# Minibinder variants against bacterial deoxyribose-phosphate aldolase

The target, a bacterial deoxyribose-phosphate aldolase: MRTLLLGAIALFIVSCGETAEDLNAESIIAKAIETSGGATIDTSLIAFQFRDKFYRADRNNGRFKLERCTDAACKDTLDQLTNADFKRFVDQQEVTLSDSLVASLSGGVNSVHYFSVLPYGLDAKAVKPELVGEATIRGKHYYEVQVTFSEEGGGEDFEDTYMYWINKTDFTVDYLAYNYHVNEGGTRFREAYNIREVEGIRFADYNNYEPAEKFPPLQSLDSLYTSGSLSLLSKIELEDVTVE

The starting minibinder, 93 residues long: DFDFDFGDLDEEIFKKLKKAYKKFKKKKDKGGKEFEKAEEALRKEIRKAIINIFRKYPPPRSSVKKLKKLKRKVKKYFPDFKFDFGDLDFFDF

The two are predicted to dock like this:
Amino acid sequence: MRTLLLGAIALFIVSCGETAEDLNAESIIAKAIETSGGATIDTSLIAFQFRDKFYRADRNNGRFKLERCTDAACKDTLDQLTNADFKRFVDQQEVTLSDSLVASLSGGVNSVHYFSVLPYGLDAKAVKPELVGEATIRGKHYYEVQVTFSEEGGGEDFEDTYMYWINKTDFTVDYLAYNYHVNEGGTRFREAYNIREVEGIRFADYNNYEPAEKFPPLQSLDSLYTSGSLSLLSKIELEDVTVE
Amino acid sequence: DFDFDFGDLDEEIFKKLKKAYKKFKKKKDKGGKEFEKAEEALRKEIRKAIINIFRKYPPPRSSVKKLKKLKRKVKKYFPDFKFDFGDLDFFDF
């Protein structure tokens, strides 16, 4: 009887502890990636239209080919970024590019594909997540996960900081923000909407906002959003998403 | 005269870049085809470094800074060396 009572109390305590167990930033991100369909993304062919361009991503367990085309058949202009190479084809013939253009085109292709499958990729070794708090936004409860990136040579690496509001109920990324310090710099806050599932992968569109202050604390952005103090810069909408 | 640190993530690419720069610098007194070959090798390693940087999101700031530092060092010793990249910018959409 004593052992059964202690066992029942321990099971009840473990059950309560498990439901109230402290999640760390890494486990919160892992749950967000799982909920987004990260295992399916690992080996997939994802295609969509974004604005006036057509995007295709072929992923196989770390190998990738990320593409952007000016036409749906990818026969007019095709940009192709792989793990080790970048190429542009015009009328199906490879063209010579300056290093400046390779840099800008690689970044452009990569950034659209990267954001299209967020939070996929947030478990990369360079990503340094930190649980910095919790918030309530429009009646929903969020983990506030700040992300910085590993530095080389021991310098400070807080120039560009990212923030993710991860829904405590379903682990979706409903909001994100970041600052950047090149050119004139700035801050962006993005609100997910039109959430849908395609072949087990969650996709979202985003309202892309800018604060009046160039570098507010990222944690303050949810309050600026709810007070209507952010300006809409653009909409980030994926059309005709397919997954294979 | 050329001293910069590379981190673990891009270590092999930046090691090859550093090696190509050292060869390029050593070959300047020979001129001709040997210097041209060393210059072409350096340009190839610069292209690989650019692709490695910008296939990551966000582009690693330390790697961009190291590439800009290389640009300044090459121009100091070889003012006629033409870079076909300017300031490498953050991409935002």

The site centred on the target's helical residues from D99 to F115, flanked by strands bearing aromatic side chains and by an acidic loop spanning E151 to D160. All structures here were computed, so every effect on binding is a prediction rather than a measurement. Each step mutated the reference, meaning the best binder up to that point.

Step 1. The starting binder received F6->N and I51->F, and predicted binding declined sharply. I51, on helix 2, had rested against target D85, F86 and V102, while loop residue F6 had no lasting partner. The variant could not be placed reliably. A ring may have crowded position 51, or losing F6 may have disturbed the binder's fold.

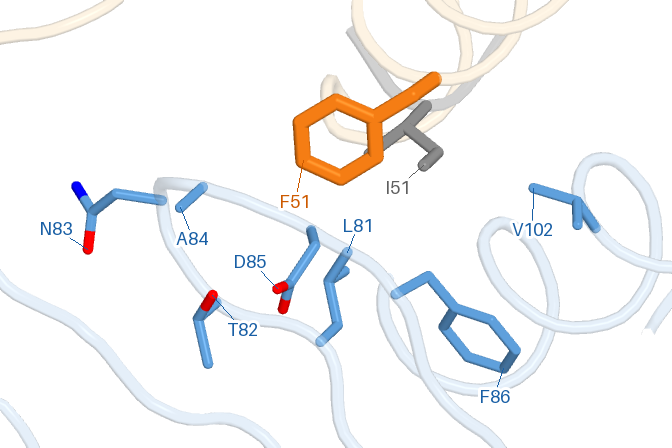
I51->F near target D85, F86 and V102, with the old side chain gray, the new one orange and target residues blue. These views use one predicted model apiece and draw its polar contacts as dashes; the text goes by what most predictions agree on, which may be fewer bonds.

Step 2. Together, F85->H and F93->D were predicted to be very harmful. Loop residue F85 had no consistent contact, but the terminal F93 had nestled among target F50, S111, V112, F115 and I236. No credible binding mode remained, plausibly because a carboxylate suits that largely hydrophobic pocket poorly.

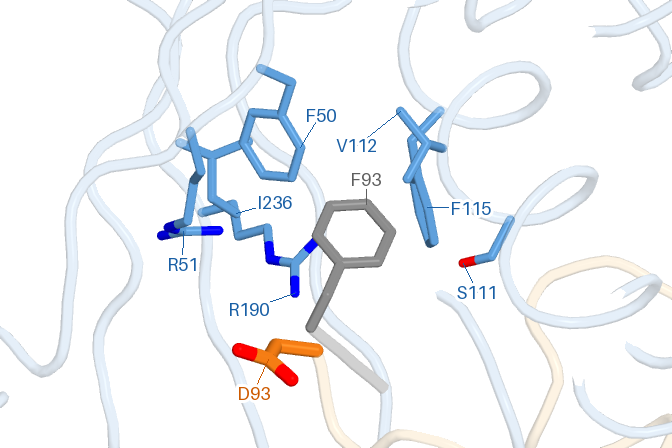
F93->D among target F50, V112, F115 and I236.

Step 3. When R61->K and F90->L were modelled, the complex was greatly destabilized. R61, on helix 3, had formed a salt bridge with target D160 and touched V182, whereas loop residue F90 had no regular partner. Lysine kept the charge, so its shorter reach or the lost ring at 90 may explain why placement became uncertain.

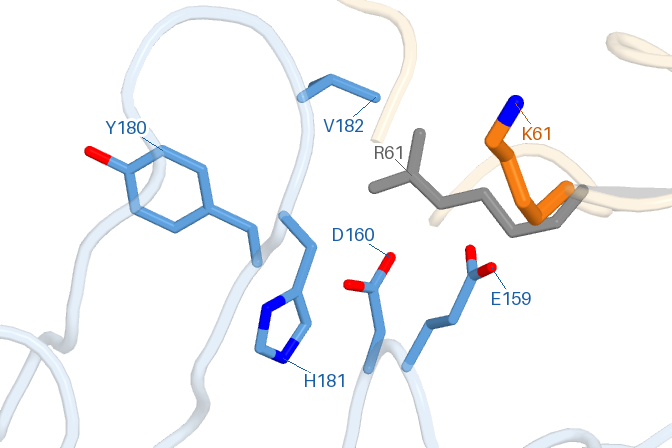
R61->K laid onto the earlier pose, near target D160 and V182.

Step 4. Against the reference, Y57->H gave far weaker predicted binding. This loop tyrosine had lain against target S111, Y114, F115 and Y162, and the variant found no dependable orientation. Histidine was probably too small and polar for that aromatic patch.

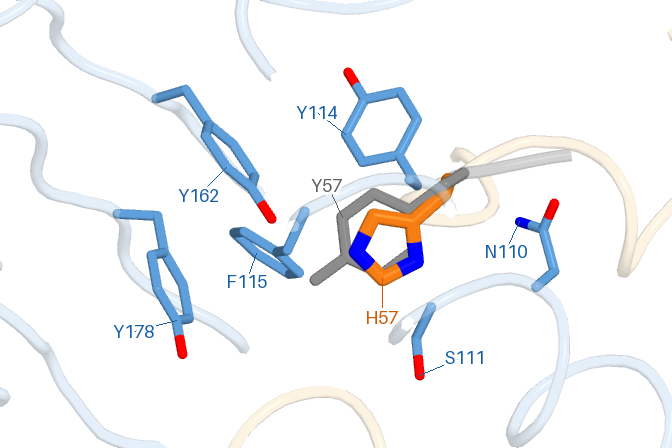
Y57->H beside target S111, Y114, F115 and Y162.

Step 5. The mutation R55->N brought essentially no change in predicted binding and was not kept. From helix 2, asparagine still met target F64 and L81 and hydrogen-bonded to the N83 backbone, adding a bond to that of T82. Binder K56 took over the backbone bond to target N110. Arginine's charge appeared dispensable.

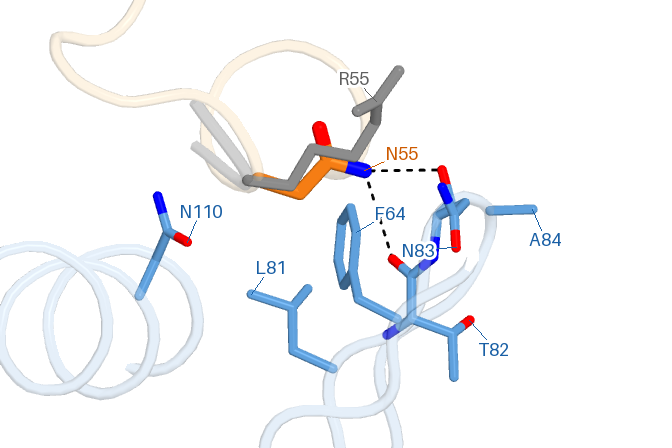
R55->N beside target F64, L81, T82 and N83.

Step 6. The pair L9->K and D84->H badly hurt predicted binding. Both were loop positions: L9 had no stable contact, and D84 only grazed target S100. Such sparse contacts did not explain why the binder lost a well-defined position.

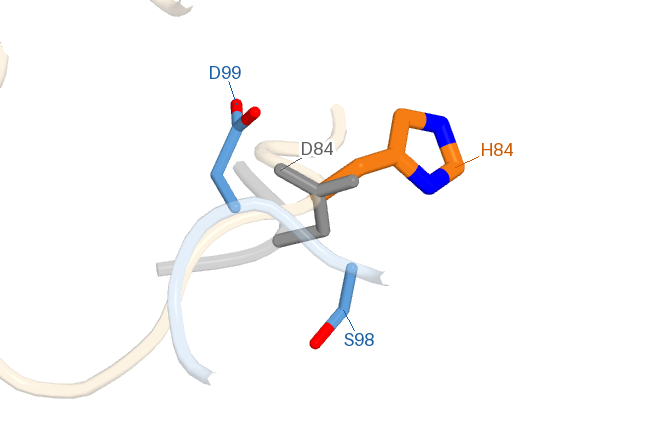
D84->H laid onto the earlier pose, near target S98 and D99.

Step 7. With I50->Y and F91->L, the modelled complex was stabilized, and this became the reference. On helix 2, Y50 kept target A103 but lost D99, while L91 in the tail reached target G107, where phenylalanine had made no lasting contact. The binder shifted, and its R43 gained a salt bridge with target D99. The smaller leucine may have allowed a closer fit, though neither mutation was tested alone.

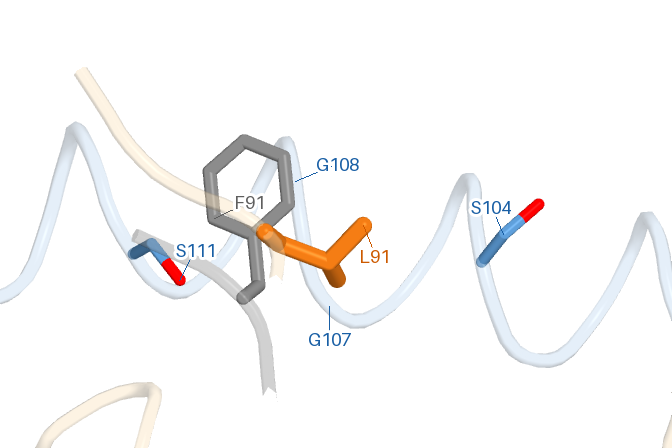
F91->L near target S104, G107, G108 and S111.

Step 8. Compared with the new reference, D89->Y with F93->V was predicted to bind far more weakly. In the tail, D89 had only brushed target N183, whereas F93 had occupied its hydrophobic pocket. No convincing arrangement survived, perhaps because valine, though nonpolar, was too short to replace the ring.

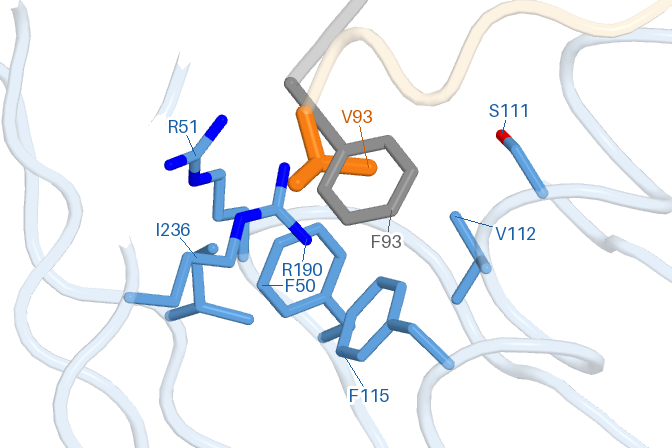
F93->V among target F50, V112, F115 and I236.

Step 9. The binder received P60->L, and predicted binding declined. At the start of helix 3, proline had touched target S111, whereas leucine reached F115, Y162 and Y178. These seemingly favorable contacts did not explain the loss, but proline's rigidity may have helped set the helix in place.

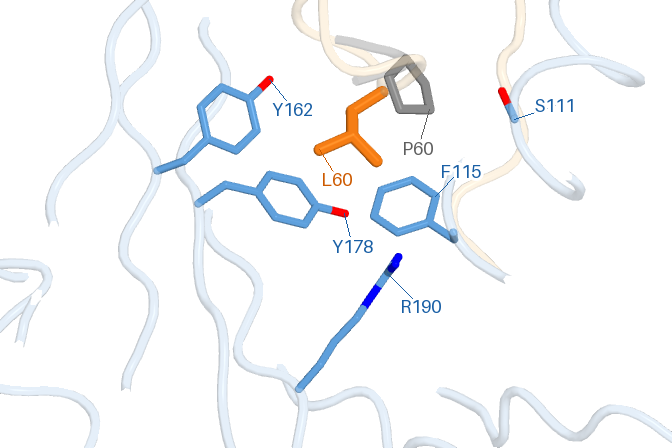
P60->L near target S111, F115, Y162 and Y178.

Step 10. For predicted binding, D84->Y was very harmful. The loop backbone at D84 had hydrogen-bonded to target D99 and S100, and with tyrosine the binder's location became unclear. Because those bonds came from the main chain, the bulky ring may have acted by distorting or crowding the loop.

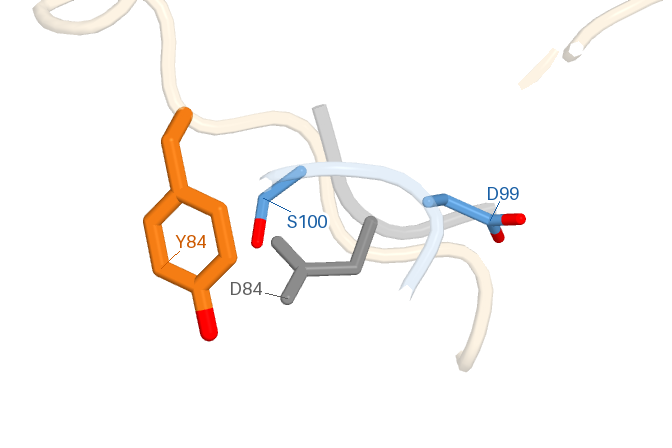
D84->Y laid onto the earlier pose, beside target D99 and S100.

Step 11. Modelling D8->Y with R43->K strongly destabilized the complex. Loop position 8 remained at the fringe, near target E152. On helix 2, however, lysine lost the salt bridge to target D99, and binder R47 stopped leaning on that same aspartate. Arginine's longer, forked side chain seemed better suited to holding it.

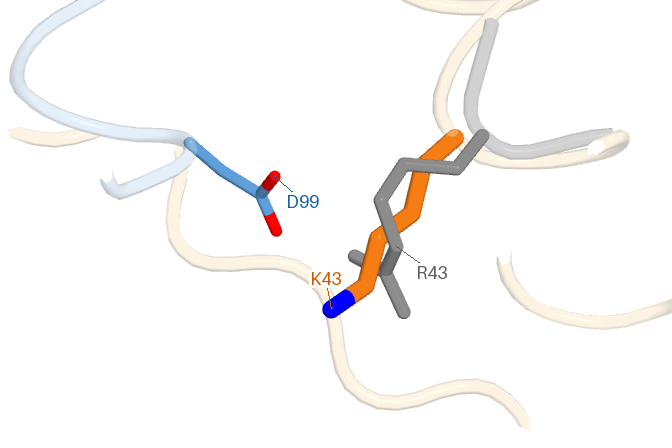
R43->K beside target D99.

Step 12. Relative to the reference, Y50->I with R61->Q gave stronger predicted binding, and both were carried forward. The restored isoleucine kept the contact with target A103. R61 had hydrogen-bonded to target Y180 but sat near the positive R188, whereas glutamine lay against Y178 and Y180. Relief of that repulsion may have helped, although the mutations were not separated. Binder P60 also gained target Y114, and binder K65 paired with target E159.

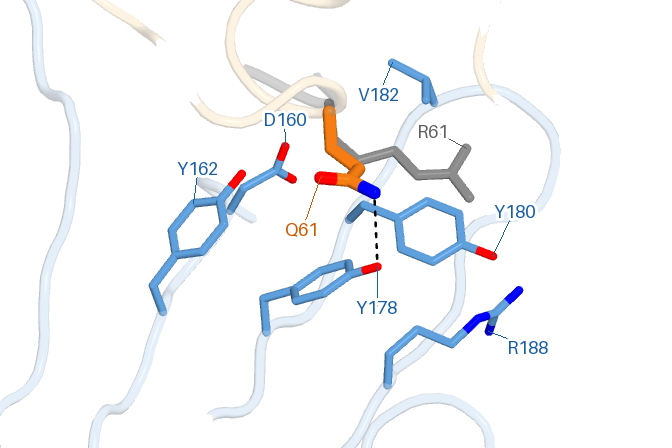
R61->Q near target Y178, Y180 and R188.

Step 13. The next mutation was K82->D, and predicted binding fell steeply. The loop lysine had only skimmed target D99, and aspartate made no persistent contact, while binder P60 lost target Y114. Reversing the charge near an acidic residue may have been repulsive, but the direct contacts offered little evidence.

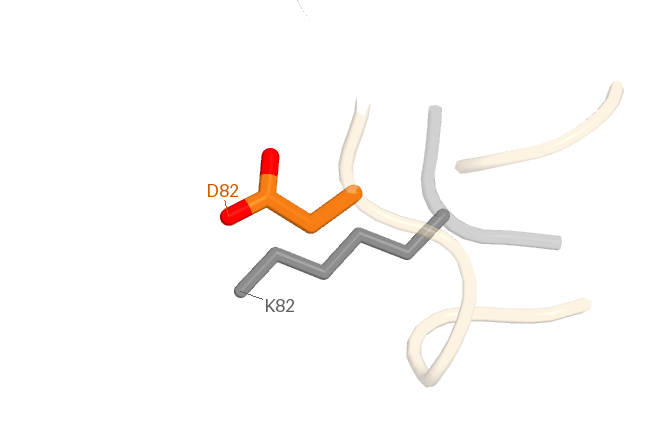
K82->D with the old binder laid onto the new pose and no target residue close enough to draw.

Step 14. Combining Q61->R and F93->Q was highly detrimental to predicted binding. Arginine formed a salt bridge with target D160, but glutamine at 93 left the hydrophobic pocket empty, and the binder shifted. Earlier references had accommodated R61, so the missing ring was the likelier main cause.

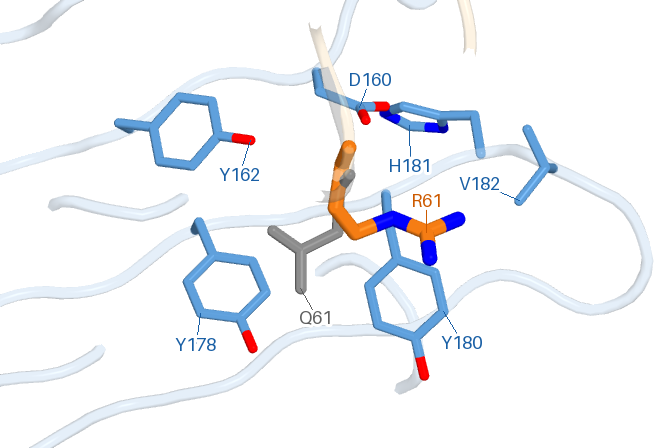
Q61->R near target D160, Y180 and V182.

Step 15. When F54->N and K56->N were modelled, the complex became much less stable. On helix 2, F54 had covered target S106, G107 and N110. Asparagine still touched G107 and hydrogen-bonded to A103, S106 and N110, while binder position 56 stayed peripheral. The new polar bonds apparently could not replace a broad aromatic face, though the lost lysine may also have mattered.

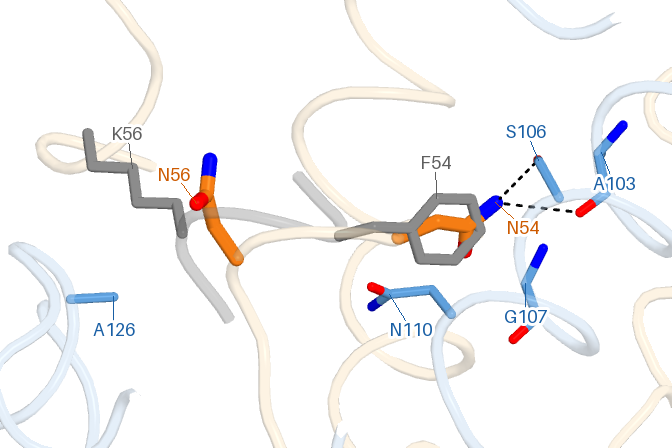
F54->N and K56->N near target A103, S106, G107, N110 and A126.

Step 16. D8->Y alone was about equivalent to the reference in predicted binding and was not kept. It removed a negative charge near target E151, but tyrosine only brushed E152. This pointed to R43->K as the damaging mutation in step 11, although the reference had since changed.

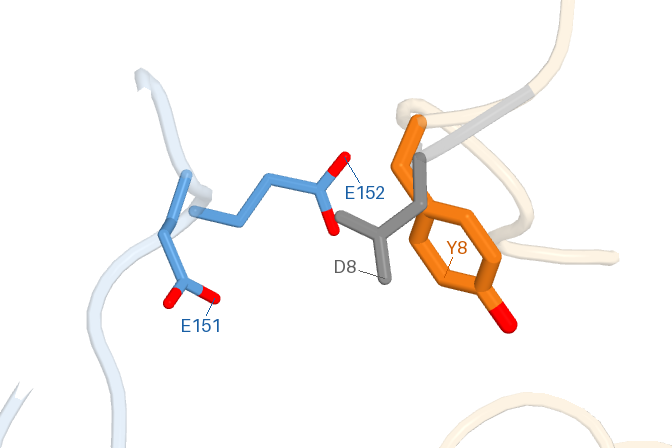
D8->Y beside target E151 and E152.

Step 17. The binder received Q61->E and V64->I, and the predicted outcome was a large decline. On helix 3, position 61 left target Y178 and Y180 for Y114 and F149, and position 64 lost its faint contact with target V182. The binder shifted, possibly because glutamate was unwelcome near the target's acidic loop.

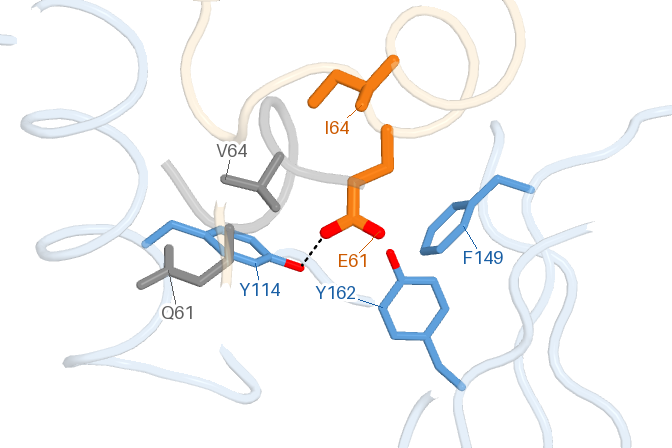
Q61->E and V64->I with the old binder laid onto the new pose, near target Y114, F149 and Y162.

Step 18. P59->A benefited predicted binding and was kept. In the loop before helix 3, alanine retained target Y114 and F149 but gave up Y162. Elsewhere, binder F54 gained target A103, binder K65 paired with target E151, and binder K68 reached target V182. A less constrained backbone may have let both helices settle.

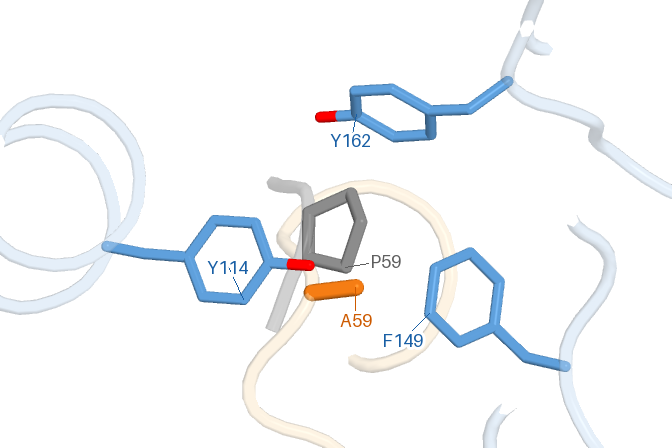
P59->A beside target Y114, F149 and Y162.

The best design came from step 18. It differed from the start by P59->A, R61->Q and F91->L, and it had far better predicted binding, with a confidently modelled interface.

Its sequence: DFDFDFGDLDEEIFKKLKKAYKKFKKKKDKGGKEFEKAEEALRKEIRKAIINIFRKYPAPQSSVKKLKKLKRKVKKYFPDFKFDFGDLDFLDF

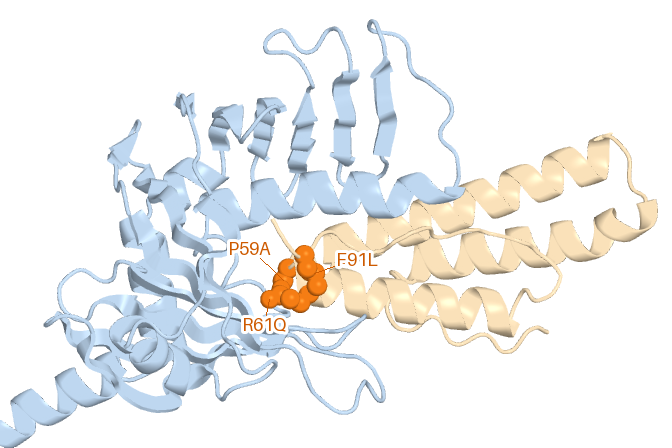
The whole final complex, with the target pale blue, the binder pale orange and side chains that differ from the start as orange spheres.

The predictions favored a binder with two aromatic anchors: F93 in the pocket lined by target F50, F115 and I236, and F54 across the target helix around G107. On helix 2, they favored arginines at 43 and 47 to hold target D99, with isoleucines at 50 and 51 supplying nonpolar contact. Around the start of helix 3, the preferred combination was a small A59, a rigid P60 and a neutral Q61 against the target's aromatic patch. Further along, binder K65 and R72 met target E151 and E156, while the tail contributed backbone bonds from D84 and L91 and a salt bridge from D92 to target R188.

Single mutations argued against histidine at binder position 57, at least in the starting pose, and against leucine at 60, aspartate at 82 and tyrosine at 84. Paired mutations suggested, less firmly, avoiding small or polar replacements for either anchor, lysine at 43, a ring at 51 and a charge at 61.